# Reshaping an antibody against a Streptomyces SseB family protein

The target is an SseB family protein from Streptomyces, or possibly one domain of it. Its site spans helices, strands and loops, mixing nonpolar and aromatic side chains with charged ones.

Target sequence: MPLADEVAAVHEGQPNPAALIGEFRRTSVLVPLVNDSLMSAELDGIRWIYAFTDEDALSRFAAARGSEPGTEWQYVTAAGARLLDVLIPAMDGPTGVALDAGSEQGAVFPPVAGIVPDSAAVDISNAPHGGNE

Starting antibody Fv: VH: QVQLVQSGAEVKKPGSSVKVSCKASGGNFLAYWIHWVRQAPGQGLEWIGRIDPADGGTNYNQKFKGRATITADKSTSTAYMELSSLRSEDTAVYYCARAPEFSPTFLAYWGQGTLVTVSS VL: QIQLTQSPSSLSASVGDRVTITCSASSSVYYLYWYQQKPGKAPKAWIYYARFLRSGVPSRFSGSGSGTDYTLTISSLQPEDFATYYCQQYSSGLSTFGGGTKVEIK

Predicted structure:
């Protein structure tokens, strides 16, 4: 099942988390760069790396942030599994992925057991933190 | 800091309309969905609808279809909710709420609320 | 549209008690959130994606669940936890709230 079908299932009230995570892990996504750093946002001490299914999704995100038309974005391409299993454990704090942010067709992959390795999961302890240590 | 400031309380007659404003500050206005939620006295929370300010796209709770209109003014960073054909059961506190850009369905930030009283 | 049923509708408990509030969805949901509301105040976002605490939420709060069954737990109830708690979901372009659970101290 393509990733887009599993994302649509979430938005149609028929989520299949295992299939969604599995398809994300097998899918190459675009991760924008700002000055050689991955583009992200932070809420309550959790970092959210932006990832996009294609350049159209990235362009819609950029337009919603007020980017001028025709702005070229630098990005890297990576399999979802590499983001979840390699990048996120190397980050300085709890980190998730926001796929196709700002879109009704978007999804998030939070830093929890079953999505990221246990070393990066916030729900292994009973005290999730948003960087307020 | 993200902040939402709503217009003041209103007293309306049945059959009239009300338009509540919600001025957003902090962050990029176009990046955050704005939701509207109401609460009748002694009752729970009821979702009315939402707007994506970037393209004006809206969705409404079926209960309010045809009566509620949600709009956004990019130049003033203000969202509006207009409810027409008011009835006494529309008496409620009306809240605007703003979602973070990575999660447009999470009502992370709330306005102070606007009491709308519908009485004859 | 998905209905959320909260249980109990109200409860009374002593300071220090463990309190569990449930939220049951009529079909599976992915986006499940919790809000705390005190009388006369706007709701506050409390827990997002079923389990992440907002900044400033005490660690005695936790959230769990998936699919149709979700819980909010207060491990040791404090007087300031007197409030009504609402769950919320979003799917099919629509959001719904549970009916609320009012928590009273003693």
């Amino acid at each position: 099942m393509p990733l887009a079908d599993e994302v649509a299932a979430v938005h149609e009230g028929q989520p299949n988390p295992a299939a969604l995570i599995g398809e994300f892990r097998r899918t190459s996504v675009l991760v924008p760069l700002v000055n050689d750093s991955l583009m992200s946002a932070e809420l309550d001490g959790i970092r959210w790396i932006y990832a996009f299914t294609d350049e159209d999704a990235l362009s819609r995100f950029a337009a919603a942030r007020g980017s001028e038309p025709g702005t070229e974005w630098q990005y890297v391409t990576a399999a979802g599994a590499r983001l979840l299993d390699v990048l996120i454990p190397a980050m300085d704090g709890p980190t998730g992925v926001a796929l196709d942010a700002g879109s009704e067709q978007g999804a998030v992959f939070p830093p929890v057991a079953g999505i990221v390795p246990d070393s990066a999961a916030v729900d292994i302890s009973n005290a999730p933190h948003g960087g307020n240590e | 800091q993200v902040q939402l400031v709503q217009s003041g309380a209103e007293v309306k007659k049945p059959g009239s309309s009300v338009k509540v404003s919600c001025k957003a500050s902090g962050g990029n206005f176009l990046a955050y969905w704005i939701h509207w939620v109401r609460q009748a006295p002694g009752q729970g929370l009821e979702w009315i609808g939402r707007i994506d300010p970037a393209d004006g796209g809206t969705n409404y709770n079926q209960k309010f279809k045809g009566r509620a209109t949600i709009t956004a003014d990019k130049s003033t960073s203000t969202a509006y909710m207009e409810l027409s054909s008011l009835r006494s059961e529309d008496t409620a506190v009306y809240y605007c709420a703003r979602a973070p850009e990575f999660s447009p369905t999470f009502l992370a930030y709330w306005g102070q609320g606007t009491l709308v009283t519908v009485s004859s | 549209q998905i209905q959320l049923t909260q249980s109990p509708s109200s409860l009374s408990a002593s300071v220090g008690d463990r309190v569990t509030i449930t939220c049951s969805a009529s079909s599976s949901v992915y986006y499940l959130y919790w809000y705390q509301q005190k009388p006369g105040k706007a709701p506050k976002a409390w827990i997002y994606y079923a389990r992440f605490l907002r900044s400033g939420v005490p660690s005695r709060f936790s959230g769990s669940g998936s699919g149709t069954d979700y819980t909010l737990t207060i491990s040791s109830l404090q007087p300031e936890d007197f409030a009504t708690y609402y769950c919320q979901q979003y799917s099919s372009g629509l959001s719904t709230f549970g009916g609320g659970t009012k928590v009273e101290i003693k």

All structures and binding outcomes here are computer predictions, not measurements. Antibody residues carry H: for the heavy chain or L: for the light chain and are numbered sequentially along each. Residues without a prefix belong to the target. Each variant is built on the best design so far, the baseline, and compared with it.

## 1. L:Y49→R

L:Y49, in CDR-L2, rests against the target's W48 and V108. Changing it to arginine is predicted to make the antibody a far looser binder, so the starting design stays.

No reliable bound structure emerges. A likely reason is that a flexible, charged side chain is a poor substitute for a ring on this nonpolar patch.

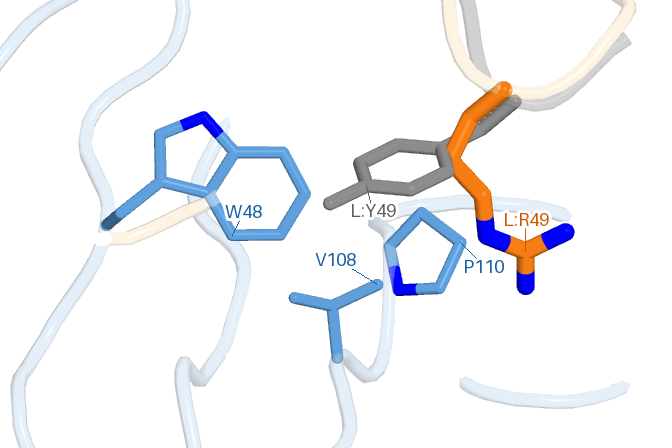
L:Y49→R beside W48, V108 and P110, with the old side chain gray, the new one orange and target residues blue. Each close-up shows one of several predicted models, with close polar atoms joined by dashes; the text follows the consensus of the predictions, so the two can differ.

## 2. L:S92→R

L:S92, in CDR-L3, makes a backbone-to-backbone hydrogen bond with H11 and also bonds to the backbone of E12. The arginine variant's modelled grip is about the same as before, and the change is dropped.

Arginine keeps both bonds and leans on E12. The H11 bond needs no particular side chain, which may explain the tolerance.

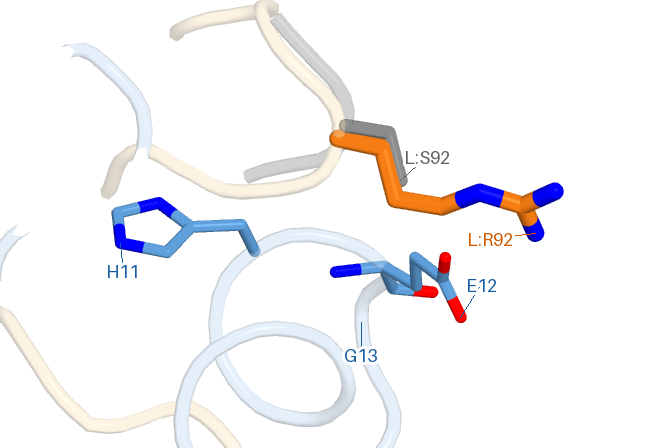
L:S92→R near H11, E12 and G13.

## 3. H:A54→Y/H:F102→S/L:F52→T

H:A54 touches A64, while H:F102, in CDR-H3, lies against L43 and W48. L:F52 nestles among I46, P110, P111, V112 and V122. This variant is expected to bind far less tightly than the baseline and is set aside.

Its placement on the target is too uncertain to read. Stripping two rings from nonpolar patches is plausibly costly, though the bulkier H:Y54 could also contribute.

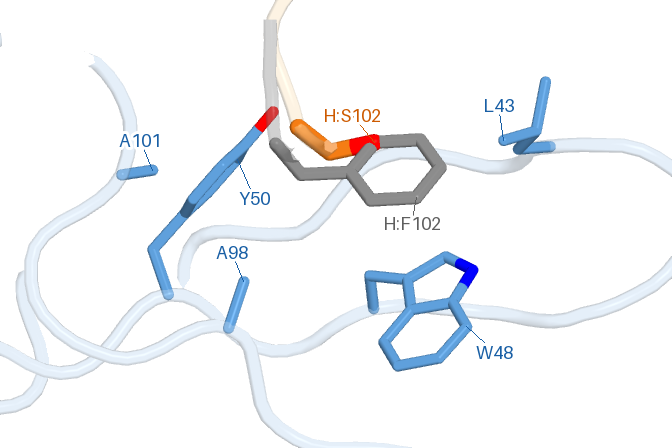
H:F102→S with L43, W48 and Y50.

## 4. H:R50→Y/L:S92→T

H:R50, in CDR-H2, forms a salt bridge with E104, and L:S92 bonds to H11 and E12. The predicted interface is about as good as that of the baseline, which stays.

H:Y50 hydrogen-bonds to E104, suggesting that a neutral donor can stand in for the charge. L:T92 keeps the H11 bond and trades the E12 bond for packing.

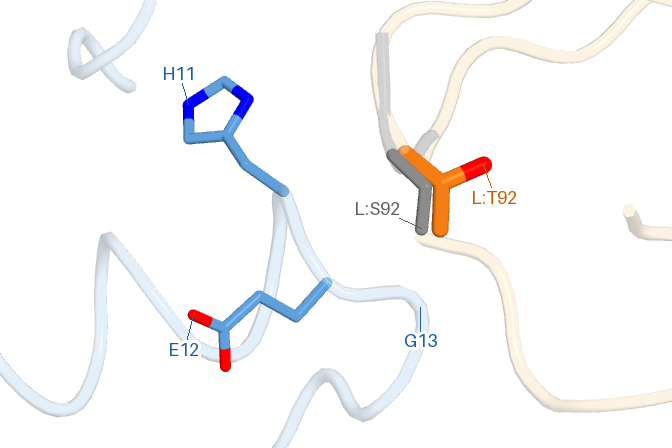
L:S92→T near H11, E12 and G13.

## 5. H:A108→L/L:V29→I

H:A108, in CDR-H3, has no lasting contact with the target, and L:V29, in CDR-L1, only grazes P15. Swapped in together, these changes boost predicted binding, and the variant becomes the baseline.

H:L108 now reaches L43, and the framework residue L:Y48 gains a hydrogen bond to D44. L:I29 still only grazes P15. Extra nonpolar cover for L43 is the likeliest explanation, although neither change is tested alone.

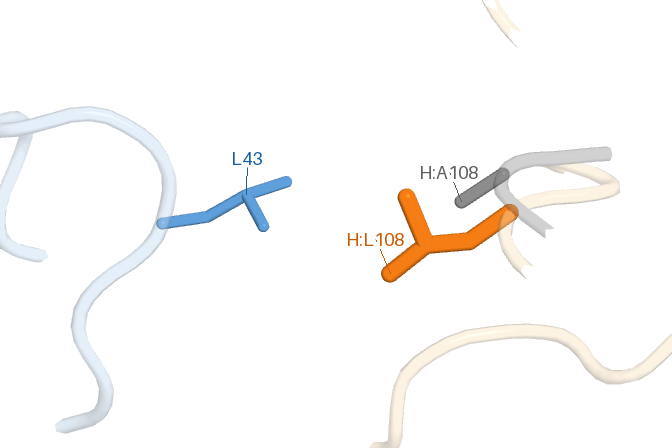
H:A108→L beside L43.

## 6. H:F102→L/H:P104→L

In this baseline, H:F102 contacts L43, W48 and Y50, while its loop neighbor H:P104 brushes S103. With leucine at both positions, computed binding is diminished, and neither is kept.

H:L102 holds W48 and Y50 but loses L43, and H:L104 meets G102 and S103. Elsewhere, H:L108 also leaves L43, and the hydrogen bonds from H:N59 to E104 and L:Y48 to D44 disappear. New light-chain packing on V10 and D44 apparently cannot compensate.

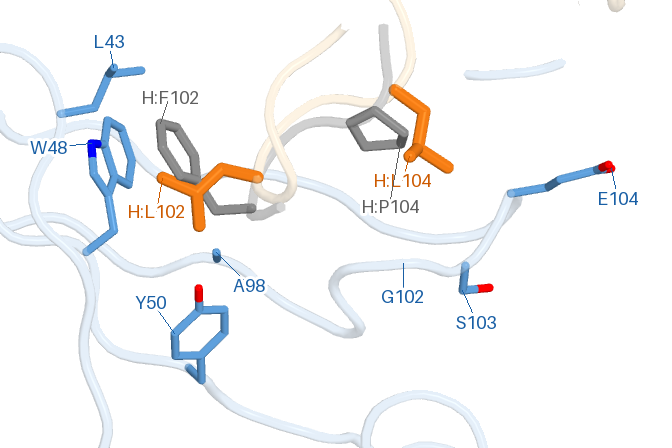
H:F102→L/H:P104→L with L43, W48, Y50, G102 and S103.

## 7. H:E101→Q/L:F52→D

H:E101, in CDR-H3, lies against Y50, F61 and R65, with a hydrogen bond to Y50 and a salt bridge to R65. L:F52 covers the nonpolar patch around I46 and P110. The two changes are predicted to make a far looser binder, and the baseline stands.

There is no dependable complex to inspect. Glutamine cannot form the salt bridge, and aspartate puts a charge against greasy side chains, so either could be responsible.

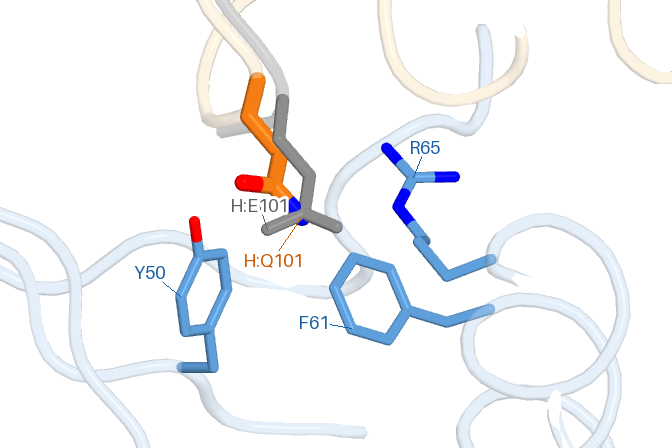
H:E101→Q with Y50, F61 and R65.

## 8. L:Y30→W/L:R54→L

L:Y30, in CDR-L1, touches V10 and L20 and hydrogen-bonds to the V108 backbone. L:R54, in CDR-L2, forms a salt bridge with D44. This variant's computed grip is far looser than before, so it is discarded.

No convincing binding arrangement is found. Tryptophan lacks the hydroxyl and may be too bulky, while leucine gives up the charge pairing. The two effects cannot be separated here.

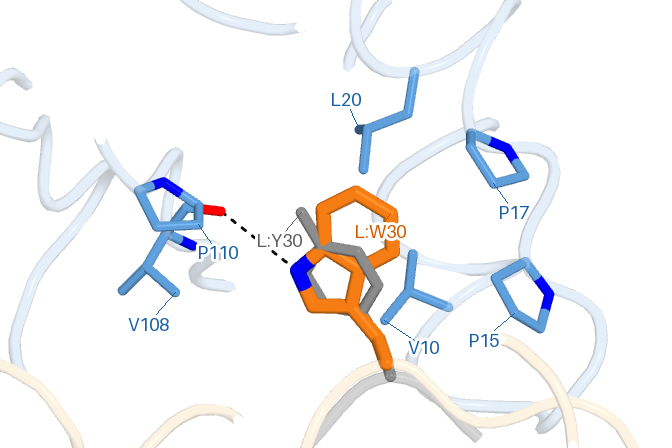
L:Y30→W among V10, P15, P17, L20 and V108.

## 9. H:D52→N

H:D52, in CDR-H2, makes only glancing contact with G102. The asparagine variant is expected to bind more tightly than the baseline, and takes its place.

H:N52 touches G102 just as lightly, so contacts do not explain the gain. One possibility is that removing a negative charge eases repulsion from the loop carrying E104.

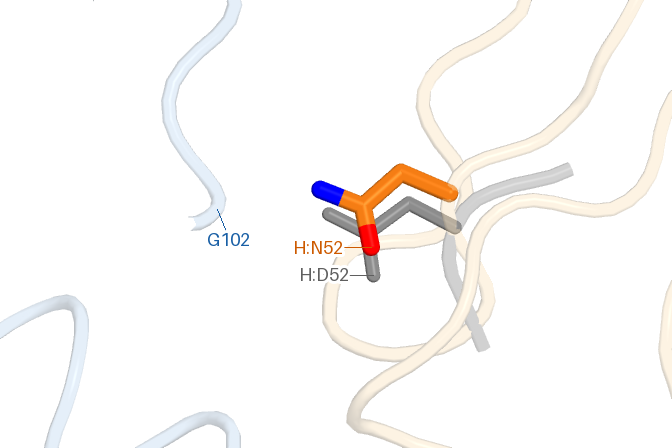
H:D52→N beside G102.

## 10. H:F102→M/L:S28→W

H:F102 now sits among A41, L43, W48 and Y50, and L:S28, in CDR-L1, rests on P15. The modelled interface is weaker than the baseline's, and both changes are dropped.

H:M102 only skims its surroundings, and L:W28 contacts P17 instead of P15. L:Y48 gains packing on D44, but H:L108 loses L43 and L:Y30 loses V10. Flexible methionine probably fills the pocket less well than a flat ring, though the tryptophan may share the blame.

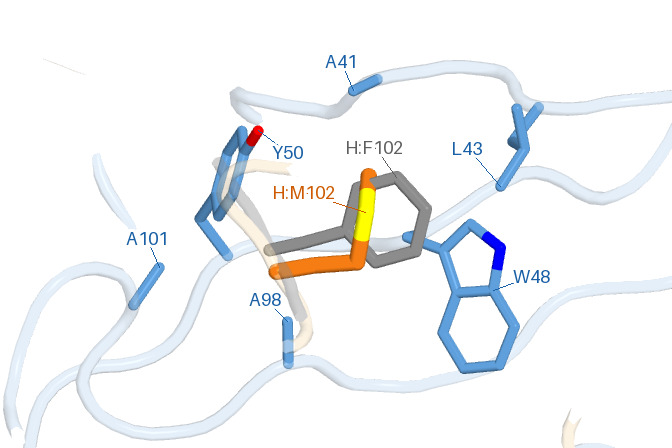
H:F102→M with A41, L43, W48 and Y50.

## 11. H:F102→Y

This change adds just a hydroxyl to the ring lying against A41, L43, W48 and Y50. Predicted binding is diminished, so phenylalanine stays.

H:Y102 keeps A41, L43 and W48 but loses Y50. Farther away, H:R50 gains packing on E104, but L:R51 leaves V112, and the hydrogen bonds from H:N28 to R65 and H:N59 to E104 are lost. The pocket seems to accommodate the polar tip poorly, perhaps nudging the whole antibody.

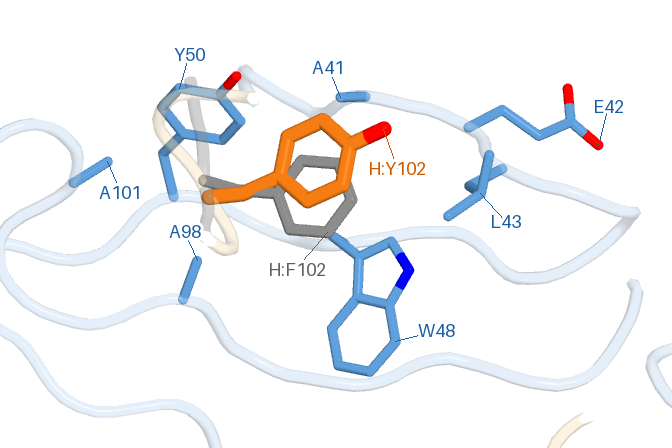
H:F102→Y with A41, L43, W48 and Y50.

## 12. L:R51→L/L:Y90→R

L:R51, in CDR-L2, leans on V112 and forms a salt bridge with D123. L:Y90, in CDR-L3, scarcely reaches E104. Swapped into the baseline, the pair impairs computed binding and is not carried forward.

L:L51 keeps V112 but cannot pair with D123, and L:R90 finds no replacement salt bridge at E104. The lost charge pair is the most evident candidate for the decline.

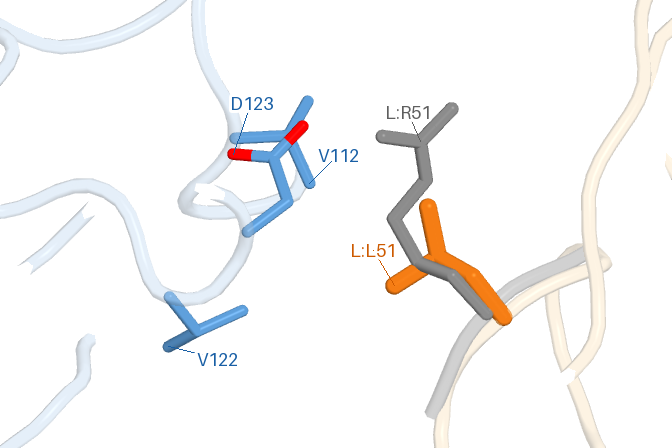
L:R51→L with V112, V122 and D123.

## 13. H:F102→S/L:Y49→F/L:G93→R

H:F102 occupies the pocket by L43 and W48, L:Y49 covers W48, V108 and P110, and L:G93 lightly touches H11 and E104. These changes are predicted to make a looser binder, leaving the baseline in place.

H:S102 hardly reaches the pocket walls, and L:F49 loses P110. L:R93 gains a backbone bond to H11 while L:S92 loses one, and H:N59 lets go of E104. An underfilled pocket is a likely cause. Still, a bound structure survives, hinting that H:F102→S alone does not explain variant 3, although the baselines differ.

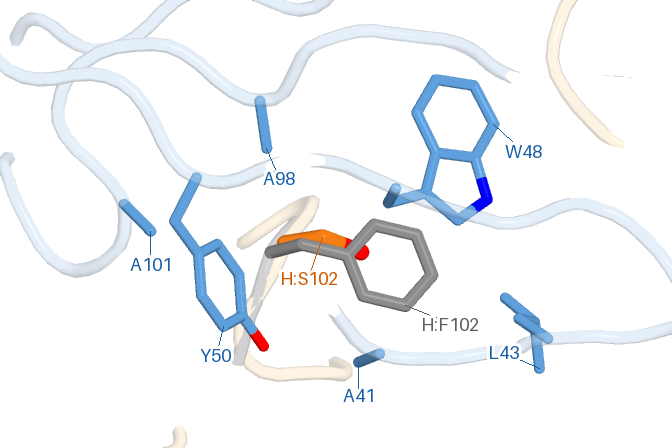
H:F102→S with A41, L43, W48 and Y50.

## 14. L:S92→N

L:S92 hydrogen-bonds to the backbones of H11 and E12. The asparagine variant's expected grip is about as tight as before, so the baseline is unchanged.

L:N92 keeps the backbone-to-backbone bond with H11 and trades the others for packing against E12. As with arginine and threonine, the main chain seems to do the essential work.

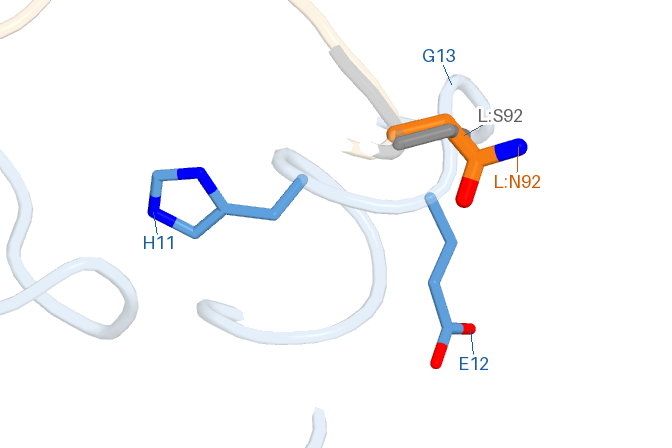
L:S92→N near H11, E12 and G13.

## 15. L:S92→N/L:L94→S/L:S95→G

The same change beside H11 and E12 now comes with two more in CDR-L3, where L:L94 and L:S95 make no stable target contact. The complex is predicted to hold together more tightly, and all three changes enter the baseline.

L:N92 makes the same contacts as in variant 14, and the other two stay off the target. Since asparagine alone is neutral, the gain appears to need one or both of its companions. Contacts do not show why, but the loop may settle more easily into its bound shape.

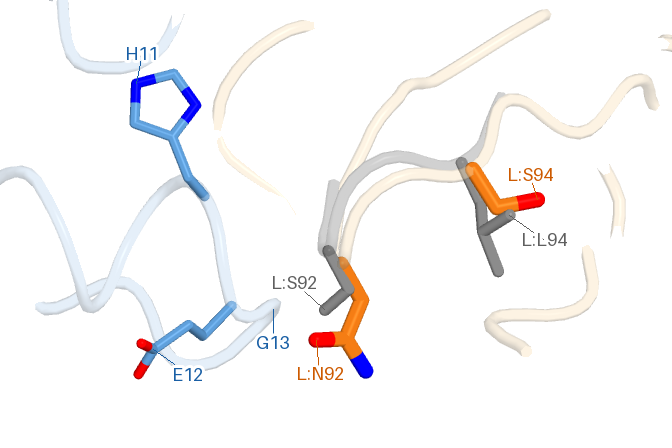
L:S92→N/L:L94→S with H11, E12 and G13.

## 16. H:Y32→R

H:Y32, in CDR-H1, has no persistent contact with the target. With arginine there, modelled binding is enhanced, and the change is kept.

H:R32 makes no steady contact either, but its surroundings shift. H:N28 and H:E101 gain packing on R65, and H:A31 meets A64, while H:A54 leaves A64 and H:F102 loses A41 and Y50. The benefit may be indirect, through loop position or long-range attraction to an acidic target.

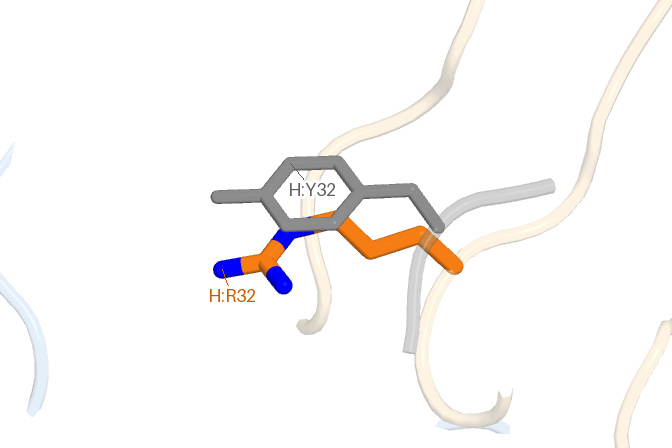
H:Y32→R, with no target residue close enough to be drawn.

## The resulting design

Variant 16 is the best overall, with a confidently modelled interface and far better predicted binding than the start. It carries H:Y32→R/H:D52→N/H:A108→L and L:V29→I/L:S92→N/L:L94→S/L:S95→G.

Final sequence: VH: QVQLVQSGAEVKKPGSSVKVSCKASGGNFLARWIHWVRQAPGQGLEWIGRINPADGGTNYNQKFKGRATITADKSTSTAYMELSSLRSEDTAVYYCARAPEFSPTFLLYWGQGTLVTVSS VL: QIQLTQSPSSLSASVGDRVTITCSASSSIYYLYWYQQKPGKAPKAWIYYARFLRSGVPSRFSGSGSGTDYTLTISSLQPEDFATYYCQQYSNGSGTFGGGTKVEIK

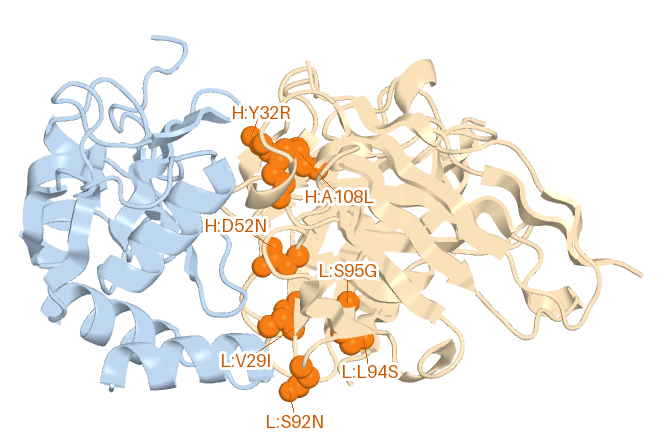
The final complex, with the target pale blue, the antibody pale orange and side chains that differ from the start as orange spheres.

## What this target wants from a binder

The predictions favor aromatic rings on the target's nonpolar patches: H:F102 against L43 and W48, and L:Y49 against W48 and V108. Every variant replacing H:F102 fares worse, even with tyrosine alone. L:F52 near I46 and P110, and L:Y30 near V10 and L20, also look important, though that evidence comes from combined changes. A leucine such as H:L108 appears to add useful cover for L43.

Around those rings, the predictions favor keeping complementary charges: H:E101 with R65, L:R51 with D123 and L:R54 with D44, each likewise changed only in combination. E104 seems content with a neutral hydrogen bond donor, and the backbone bond from L:92 to H11 survives every side chain tried.

The predicted gains come largely from positions that scarcely touch the target at first, including a neutral H:N52, a positive H:R32 and smaller residues at L:94 and L:95 alongside L:N92. The changes to avoid are those that shrink the central rings, put charge or extra polarity against the nonpolar patches, or remove a salt bridge with nothing in its place.